# Editing a minibinder against a cupin protein

The starting design is a 94-residue minibinder that sits against its target, a cupin domain-containing protein from Pirellulaceae, mainly through its strands and their connecting loops. All structures and changes in binding here are computed, not measured.

Target sequence: MNLGNTSEDVISISTTGEWPDAVRSEVLLKSDRLRVVRIVMAAGACLKEHSAPGDLLVQCCQGKVAFSLGQKLHTLEPGQLIFVPDRLAHAVEAIENAQLLLTIALDS

Starting design: MKIHTVWIEATDKKTGKTILFRLTIKYDEETQKAIFILQKFSPEPNGSGESSLEIEATKEEAGEIFKEIADEIVEENKDNYEVEVLGSPEDFLN

Backbone model:
């Protein structure tokens, strides 16, 4: 049975659509072991401290974000990614209009 | 302070688009305060939001409430959406 965002189709990760008031998300891929999610953030928007349900890669595709992980503050620019281990709390603030690609490795 | 988040995906059966809920508990064992934070992320530009609730409770009570909130989100959405929970609310107590 074919769900939306299936793993069998080519998925575009290029930036499209309207900038949100604050944050918009789009689940691009669902499988038993993976999620790929686009997060679109207006400048100044925040994703307050939280964790993810598995190991997480956060890639910056457009714009610039401040990324807090543990007690360290990072800046992500296009072409950069950061690895966030399972259950490690992190937060994100968009320094400018930004798009992020999240890849989550779910536990089996 | 312990922080635990579960993700809840509600996928529209007609469009295949997913609303992503992130339900976080922050628990301070010294003060016995629990903060529950619900973040809704919509594929629509203006459909996202956040709410929170703070209570005093033991860690076990806070964990039960956390699971109840997760279950309520599932129940409220399952008629119109295909709902999947990522992560386990019970892991908060581990």
């Amino acid at each position: 049975m074919n769900l939306g965002n299936t793993s069998e189709d080519v998925i575009s990760i290029s930036t499209t659509g309207e900038w949100p008031d604050a944050v918009r998300s789009e689940v691009l891929l669902k499988s038993d072991r993976l999620r790929v999610v686009r997060i679109v953030m207006a400048a100044g928007a925040c994703l307050k401290e939280h964790s993810a349900p598995g190991d997480l890669l956060v890639q910056c595709c457009q714009g610039k974000v401040a990324f807090s992980l543990g007690q360290k503050l990072h800046t992500l620019e296009p072409g950069q990614l950061i690895f966030v281990p399972d259950r490690l709390a992190h937060a994100v603030e968009a320094i400018e209009n930004a798009q992020l690609l999240l890849t989550i490795a779910l536990d089996s | 302070m312990k922080i635990h988040t579960v993700w809840i995906e509600a996928t529209d059966k007609k469009t295949g688009k997913t609303i992503l809920f992130r339900l976080t508990i922050k628990y301070d064992e010294e003060t016995q305060k629990a903060i529950f934070i619900l973040q809704k992320f919509s594929p629509e530009p203006n459909g996202s939001g956040e709410s929170s609730l703070e209570i005093e409770a033991t860690k076990e009570e806070a964990g039960e409430i956390f699971k109840e909130i997760a279950d309520e989100i599932v129940e409220e959405n399952k008629d119109n959406y295909e709902v999947e929970v990522l992560g386990s609310p019970e892991d908060f107590l581990n």

On the binder's first strand, Thr5 and Trp7 hydrogen-bond to target Ser51, and Glu9 forms a salt bridge with target Arg35. The second strand meets target Val27, Lys30, Glu49 and His50. The third strand and the following loop make backbone hydrogen bonds with target Ser25 and Asp21. Every edit below is made to the binder.

## Round 1

Suppose we change phenylalanine 41 to leucine. Is binding predicted to drop?

Result: No, it is predicted to rise, and the edit is kept. On the third strand, Phe41 rests against target Val23 and Leu47. Leucine gives up that packing in this model but keeps the backbone hydrogen bond to target Ser25, while binder Gln39 gains one to the backbone of target Lys48. The smaller side chain may let the strand settle more comfortably.

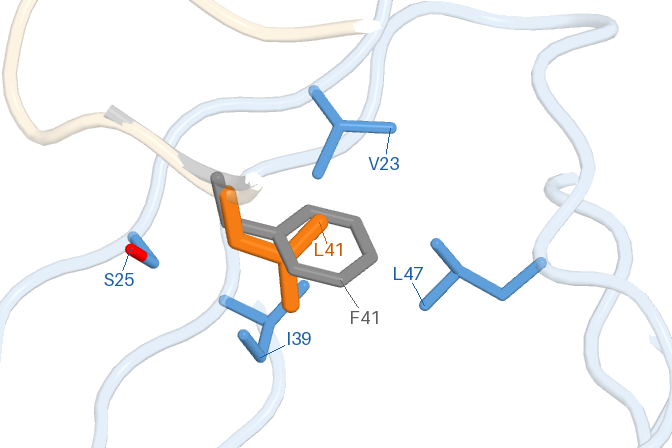
Phenylalanine 41 (gray) to leucine (orange), with target Val23, Ser25, Ile39 and Leu47 in blue. Here and below, any dashes link polar atoms that lie close in one sampled model; the discussion ignores those that don't recur across predictions.

## Round 2

Change threonine 5 to serine and serine 42 to threonine. Which is predicted to bind more tightly, this variant or the best design so far?

Result: The variant, so both edits carry forward. Ser5 retains the hydrogen bonds to target Ser51 but, lacking threonine's methyl group, stops packing against target His50. In the binder's loop, Thr42 preserves the backbone pairing with target Ser25. The contacts do not explain the gain, and neither edit can be credited alone.

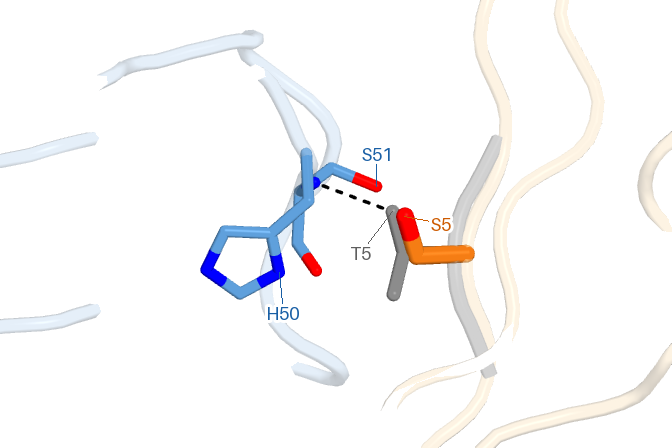
Threonine 5 to serine, beside target His50 and Ser51.

## Round 3

Is predicted binding diminished by changing isoleucine 3 to valine?

Result: No, it is about the same, and Ile3 stays. Both hydrophobic side chains lie against target Glu49 and Ala89 from the first strand. Valine also touches target His50, to no evident benefit.

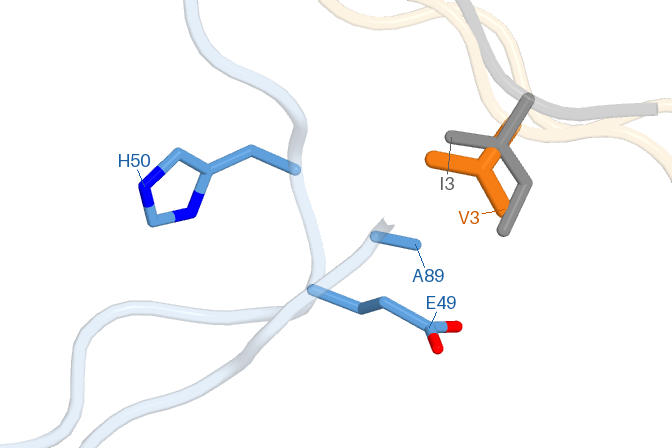
Isoleucine 3 to valine, with target Glu49, His50 and Ala89.

## Round 4

How is predicted binding affected by changing threonine 11 to aspartate?

Result: Hardly at all, so the edit is dropped. This first-strand position trades a hydrogen bond to target Lys30 for a salt bridge, and binder Glu9 also pairs with that lysine. The cost of drawing charges out of water may offset their attraction.

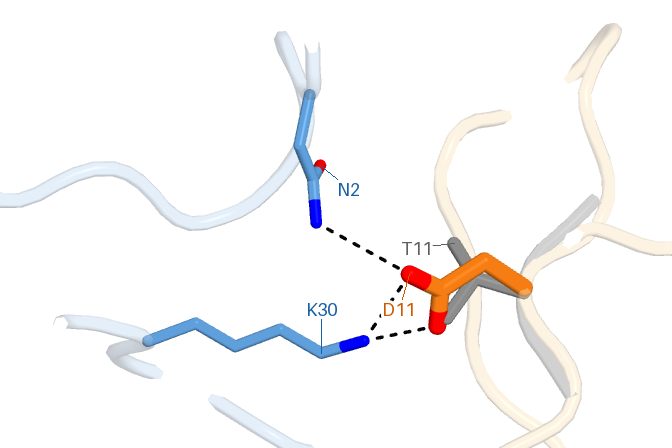
Threonine 11 to aspartate, with target Asn2 and Lys30.

## Round 5

Assume we change threonine 24 to serine and proline 43 to asparagine. Is binding expected to drop?

Result: Yes, it is predicted to drop sharply, and neither edit is kept. Binder position 24, on the second strand, only grazes the target either way. In the loop, Asn43 adds hydrogen bonds to target Arg24, Ser25 and Glu26, but binder Thr18 loses its bond to target Lys30, and binder Leu41 its backbone bond to Ser25. Proline's rigidity may have supported the loop, though the two edits cannot be separated.

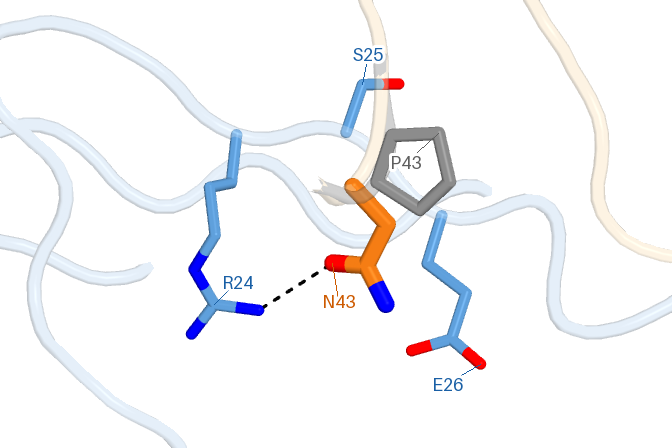
Proline 43 to asparagine, with target Arg24, Ser25 and Glu26.

## Round 6

Change arginine 22 to isoleucine and compare with the best design so far. Which is predicted to bind more tightly?

Result: The variant, by a large margin, and the edit is kept. On the second strand, Arg22 both hydrogen-bonds to and leans on target His50. Isoleucine keeps only the packing, while binder Gln39 and Asp91 gain packing against target Lys48 and Arg87, respectively. A compact hydrophobic residue, well suited to strands, probably fits here at less cost than a long, charged one.

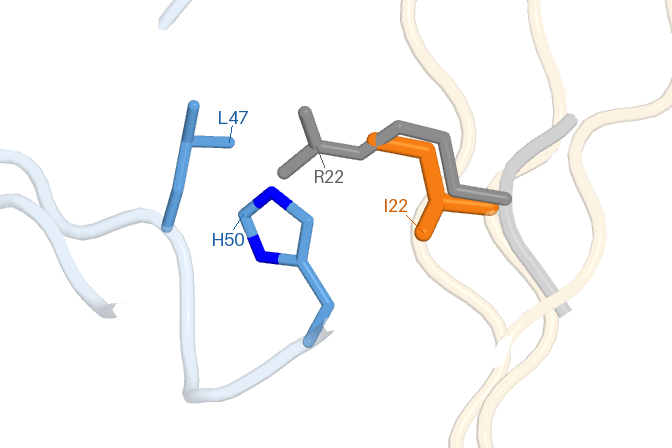
Arginine 22 to isoleucine, with target Leu47 and His50.

## Round 7

Is modelled binding diminished by changing threonine 15 to arginine and lysine 26 to glutamate?

Result: No, it holds level, and neither edit is adopted. Binder loop position 15 makes no lasting target contact in either form. On the second strand, Glu26 forfeits lysine's salt bridge to target Glu49, which suggests that bridge is dispensable.

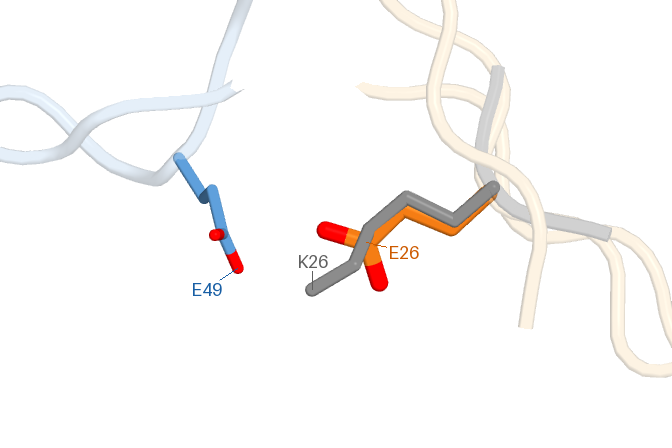
Lysine 26 to glutamate, near target Glu49.

## Round 8

How does predicted binding respond to changing proline 45 to aspartate and glutamate 50 to arginine?

Result: It barely moves, and both edits are set aside. In the loop, Asp45 gains a salt bridge to target Arg24 but sits near the like-charged target Glu18. On the fourth strand, Arg50 replaces a salt bridge to target Lys48 with a like-charge encounter, yet hydrogen-bonds to the backbone of target Cys46. Gains and losses may cancel.

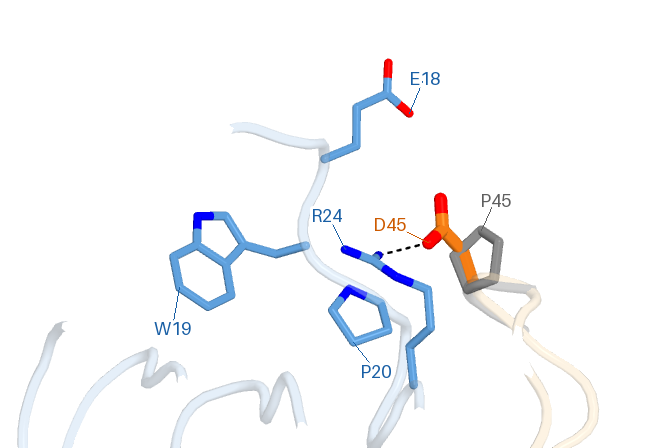
Proline 45 to aspartate, with target Glu18, Trp19, Pro20 and Arg24.

## Round 9

Suppose we change leucine 41 to serine. Is binding predicted to fall?

Result: No, it is predicted to stay level, and Leu41 remains. In the best design so far, leucine now nestles against target Val23, Ser25 and Leu47. Serine instead hydrogen-bonds to Ser25, and binder Ser48 moves into contact with Val23, perhaps compensating. Binder Asp91 loses its salt bridge to target Arg87.

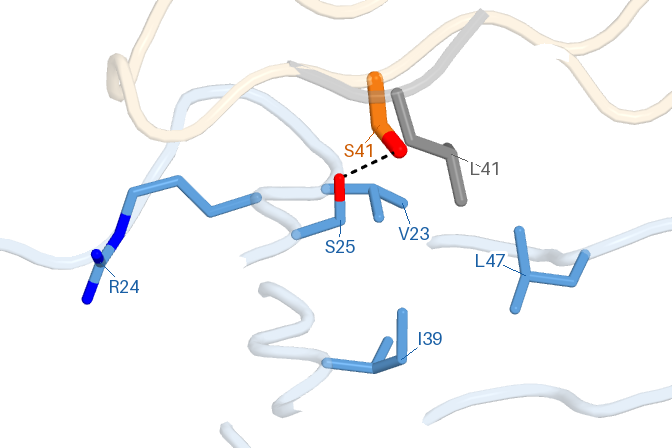
Leucine 41 to serine, with target Val23, Ser25 and Leu47 among its neighbors.

## Round 10

Change proline 45 to methionine. Is this variant or the best design so far the tighter predicted binder?

Result: Neither, so Pro45 stays. Methionine preserves the packing against target Glu18 and Pro20 and the backbone pairing with target Asp21. Its extra reach to target Arg24 brings no clear advantage.

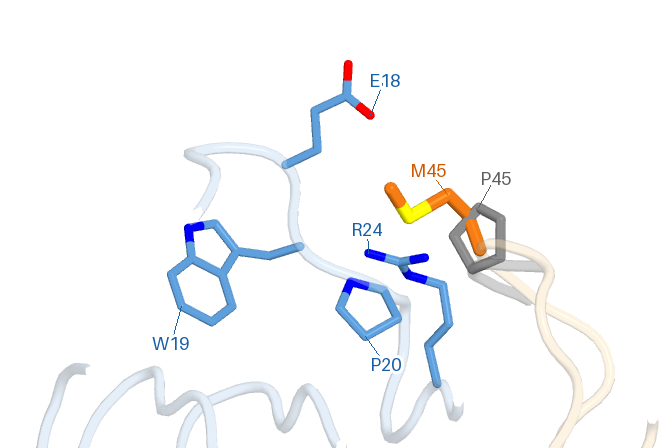
Proline 45 to methionine, with target Glu18, Trp19, Pro20 and Arg24.

## Round 11

Is computed binding weakened by changing glutamine 39 to methionine?

Result: No, it is essentially unchanged, and Gln39 stays. Both pack against target Leu47 and Lys48 from the third strand. Methionine loses the hydrogen bond to the Lys48 backbone but touches target His50, apparently an even exchange.

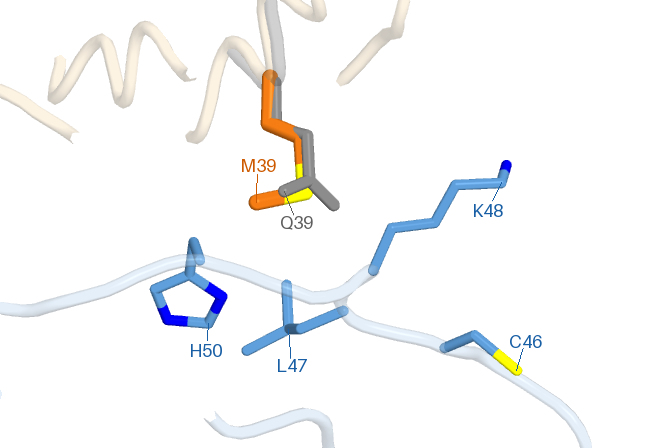
Glutamine 39 to methionine, with target Cys46, Leu47, Lys48 and His50.

## Round 12

How is predicted binding affected by changing serine 5 to glutamine?

Result: Very negatively, and the edit is rejected. Serine ties the first strand to target Ser51 through hydrogen bonds. Glutamine loses these and bonds to the backbone of target Ala52 instead. Binder Ile3 also parts from target Ala89, and binder Asp91 from target Arg87. Since serine and threonine both keep the Ser51 bonds, the longer side chain probably pushes this edge out of place.

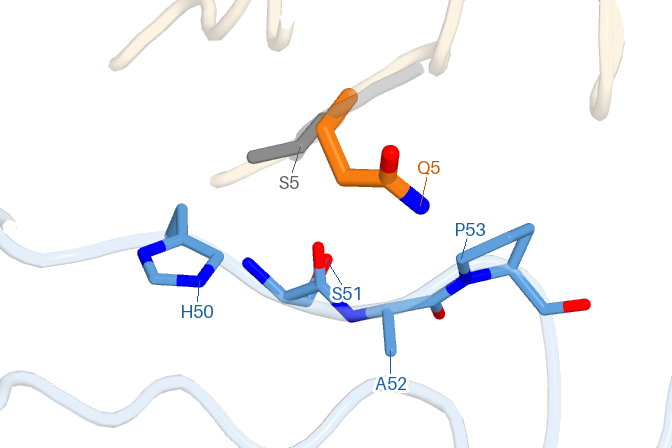
Serine 5 to glutamine, with target His50, Ser51, Ala52 and Pro53.

## Round 13

Assume we change isoleucine 3 to leucine. Is binding expected to drop?

Result: No, it is expected to hold steady, and Ile3 is retained. Like valine, leucine contacts target Glu49, His50 and Ala89. The site seems indifferent among these aliphatic shapes.

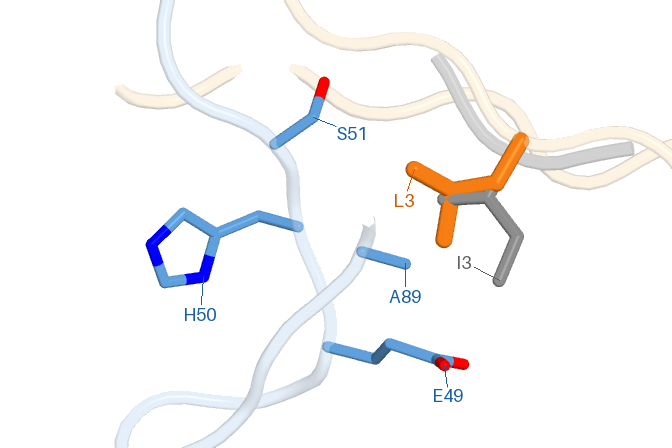
Isoleucine 3 to leucine, with target Glu49, His50, Ser51 and Ala89.

## Round 14

Change glutamate 44 to glutamine and compare with the best design so far. Which has the stronger modelled binding?

Result: They look equivalent, so Glu44 stays. This loop residue only brushes target Arg24, and glutamine merely skims Arg24 and target Val23, so the charge probably contributes little.

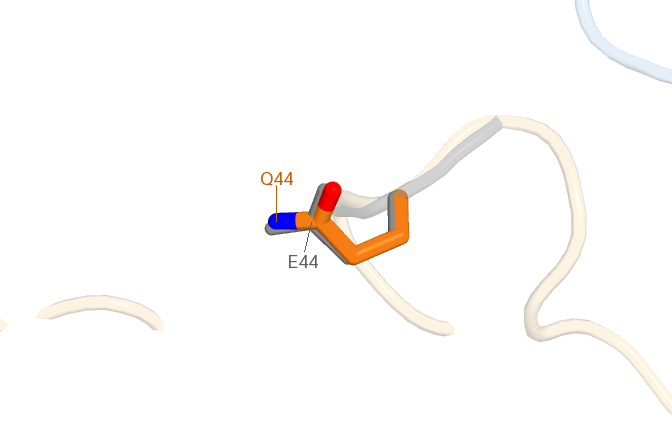
Glutamate 44 to glutamine, with no target residue near enough to draw.

## Round 15

Is predicted binding diminished by changing glutamate 9 to arginine and glutamate 50 to arginine?

Result: Yes, greatly, and both edits are discarded. Binder Glu9 and Glu50 form salt bridges with target Arg35 and Lys48, respectively, so each reversal would bring positive charges together. The variant cannot be placed reliably on the target, leaving repulsion an inference, and this pair alone cannot show which edit is responsible.

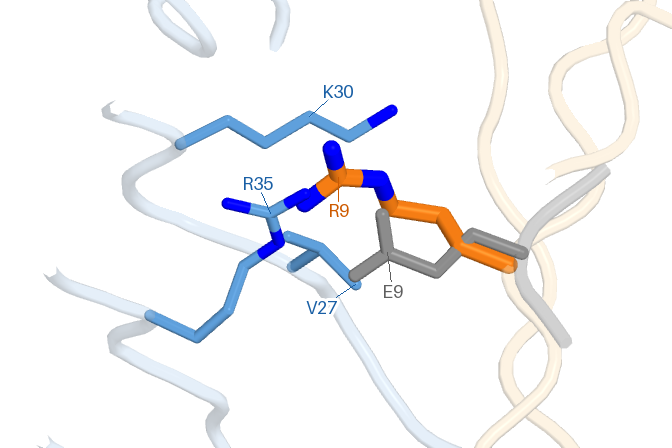
Glutamate 9 to arginine, overlaid on the earlier design's pose, with target Val27, Lys30 and Arg35.

## Round 16

What happens to predicted binding on changing proline 45 to glutamine?

Result: Very little, and Pro45 remains. Glutamine gains a hydrogen bond to target Glu18 and loses packing against target Pro20. Every residue tried here keeps the backbone pairing with target Asp21, which may explain the tolerance.

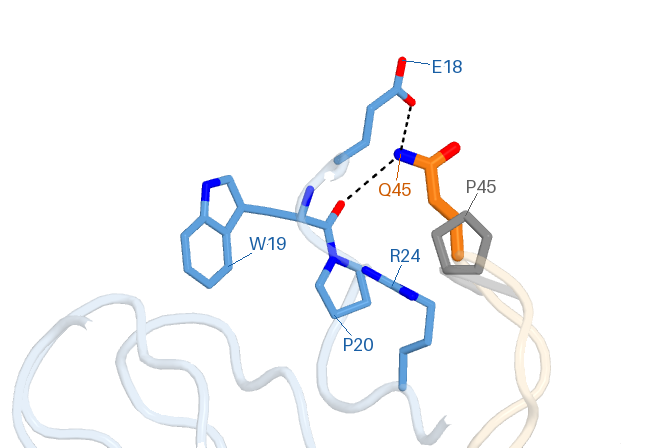
Proline 45 to glutamine, with target Glu18, Trp19, Pro20 and Arg24.

## Round 17

Suppose we change only glutamate 9 to arginine. Is binding predicted to drop?

Result: Yes, it is predicted to drop steeply, so Glu9 stays. Again no dependable arrangement of the complex emerges, so this edit suffices without the change at binder position 50. Glutamate packs against and pairs with target Arg35, whereas arginine would probably repel both it and nearby target Lys30.

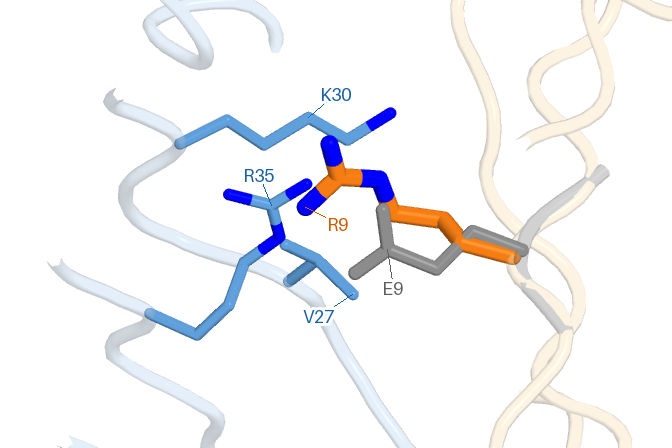
Glutamate 9 to arginine alone, overlaid on the earlier design's pose, with target Val27, Lys30 and Arg35.

## What this target wants from a binder

The best design overall emerges in round 6 and is predicted to bind far better than the start, with a confidently modelled interface. It carries phenylalanine 41 to leucine, threonine 5 to serine, serine 42 to threonine and arginine 22 to isoleucine.

Final design: MKIHSVWIEATDKKTGKTILFILTIKYDEETQKAIFILQKLTPEPNGSGESSLEIEATKEEAGEIFKEIADEIVEENKDNYEVEVLGSPEDFLN

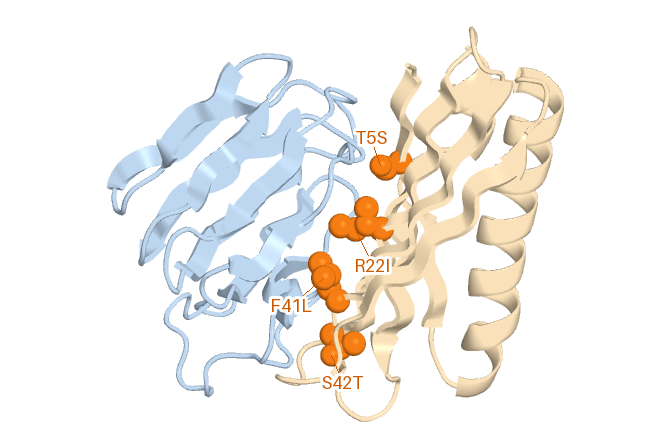
The final complex, with the target pale blue, the binder pale orange and the side chains that differ from the start as orange spheres.

The predictions favor a binder with glutamate at position 9 facing target Arg35, a small hydroxyl side chain at 5 against target Ser51, and a compact hydrophobic residue at 22 against target His50. At 41 they prefer leucine to phenylalanine, with serine doing about as well as leucine. Binder Trp7 and Leu86 supply packing around target Pro53, though neither is tested, and the backbone at 42 and 45 pairs with target Ser25 and Asp21.

Binder positions 3, 11, 39, 44 and 45 tolerate the substitutions tried, and extra contacts there bring no predicted gain. The predictions argue against a positive charge at 9, a long side chain at 5, a return to arginine at 22, and serine at 24 combined with asparagine at 43.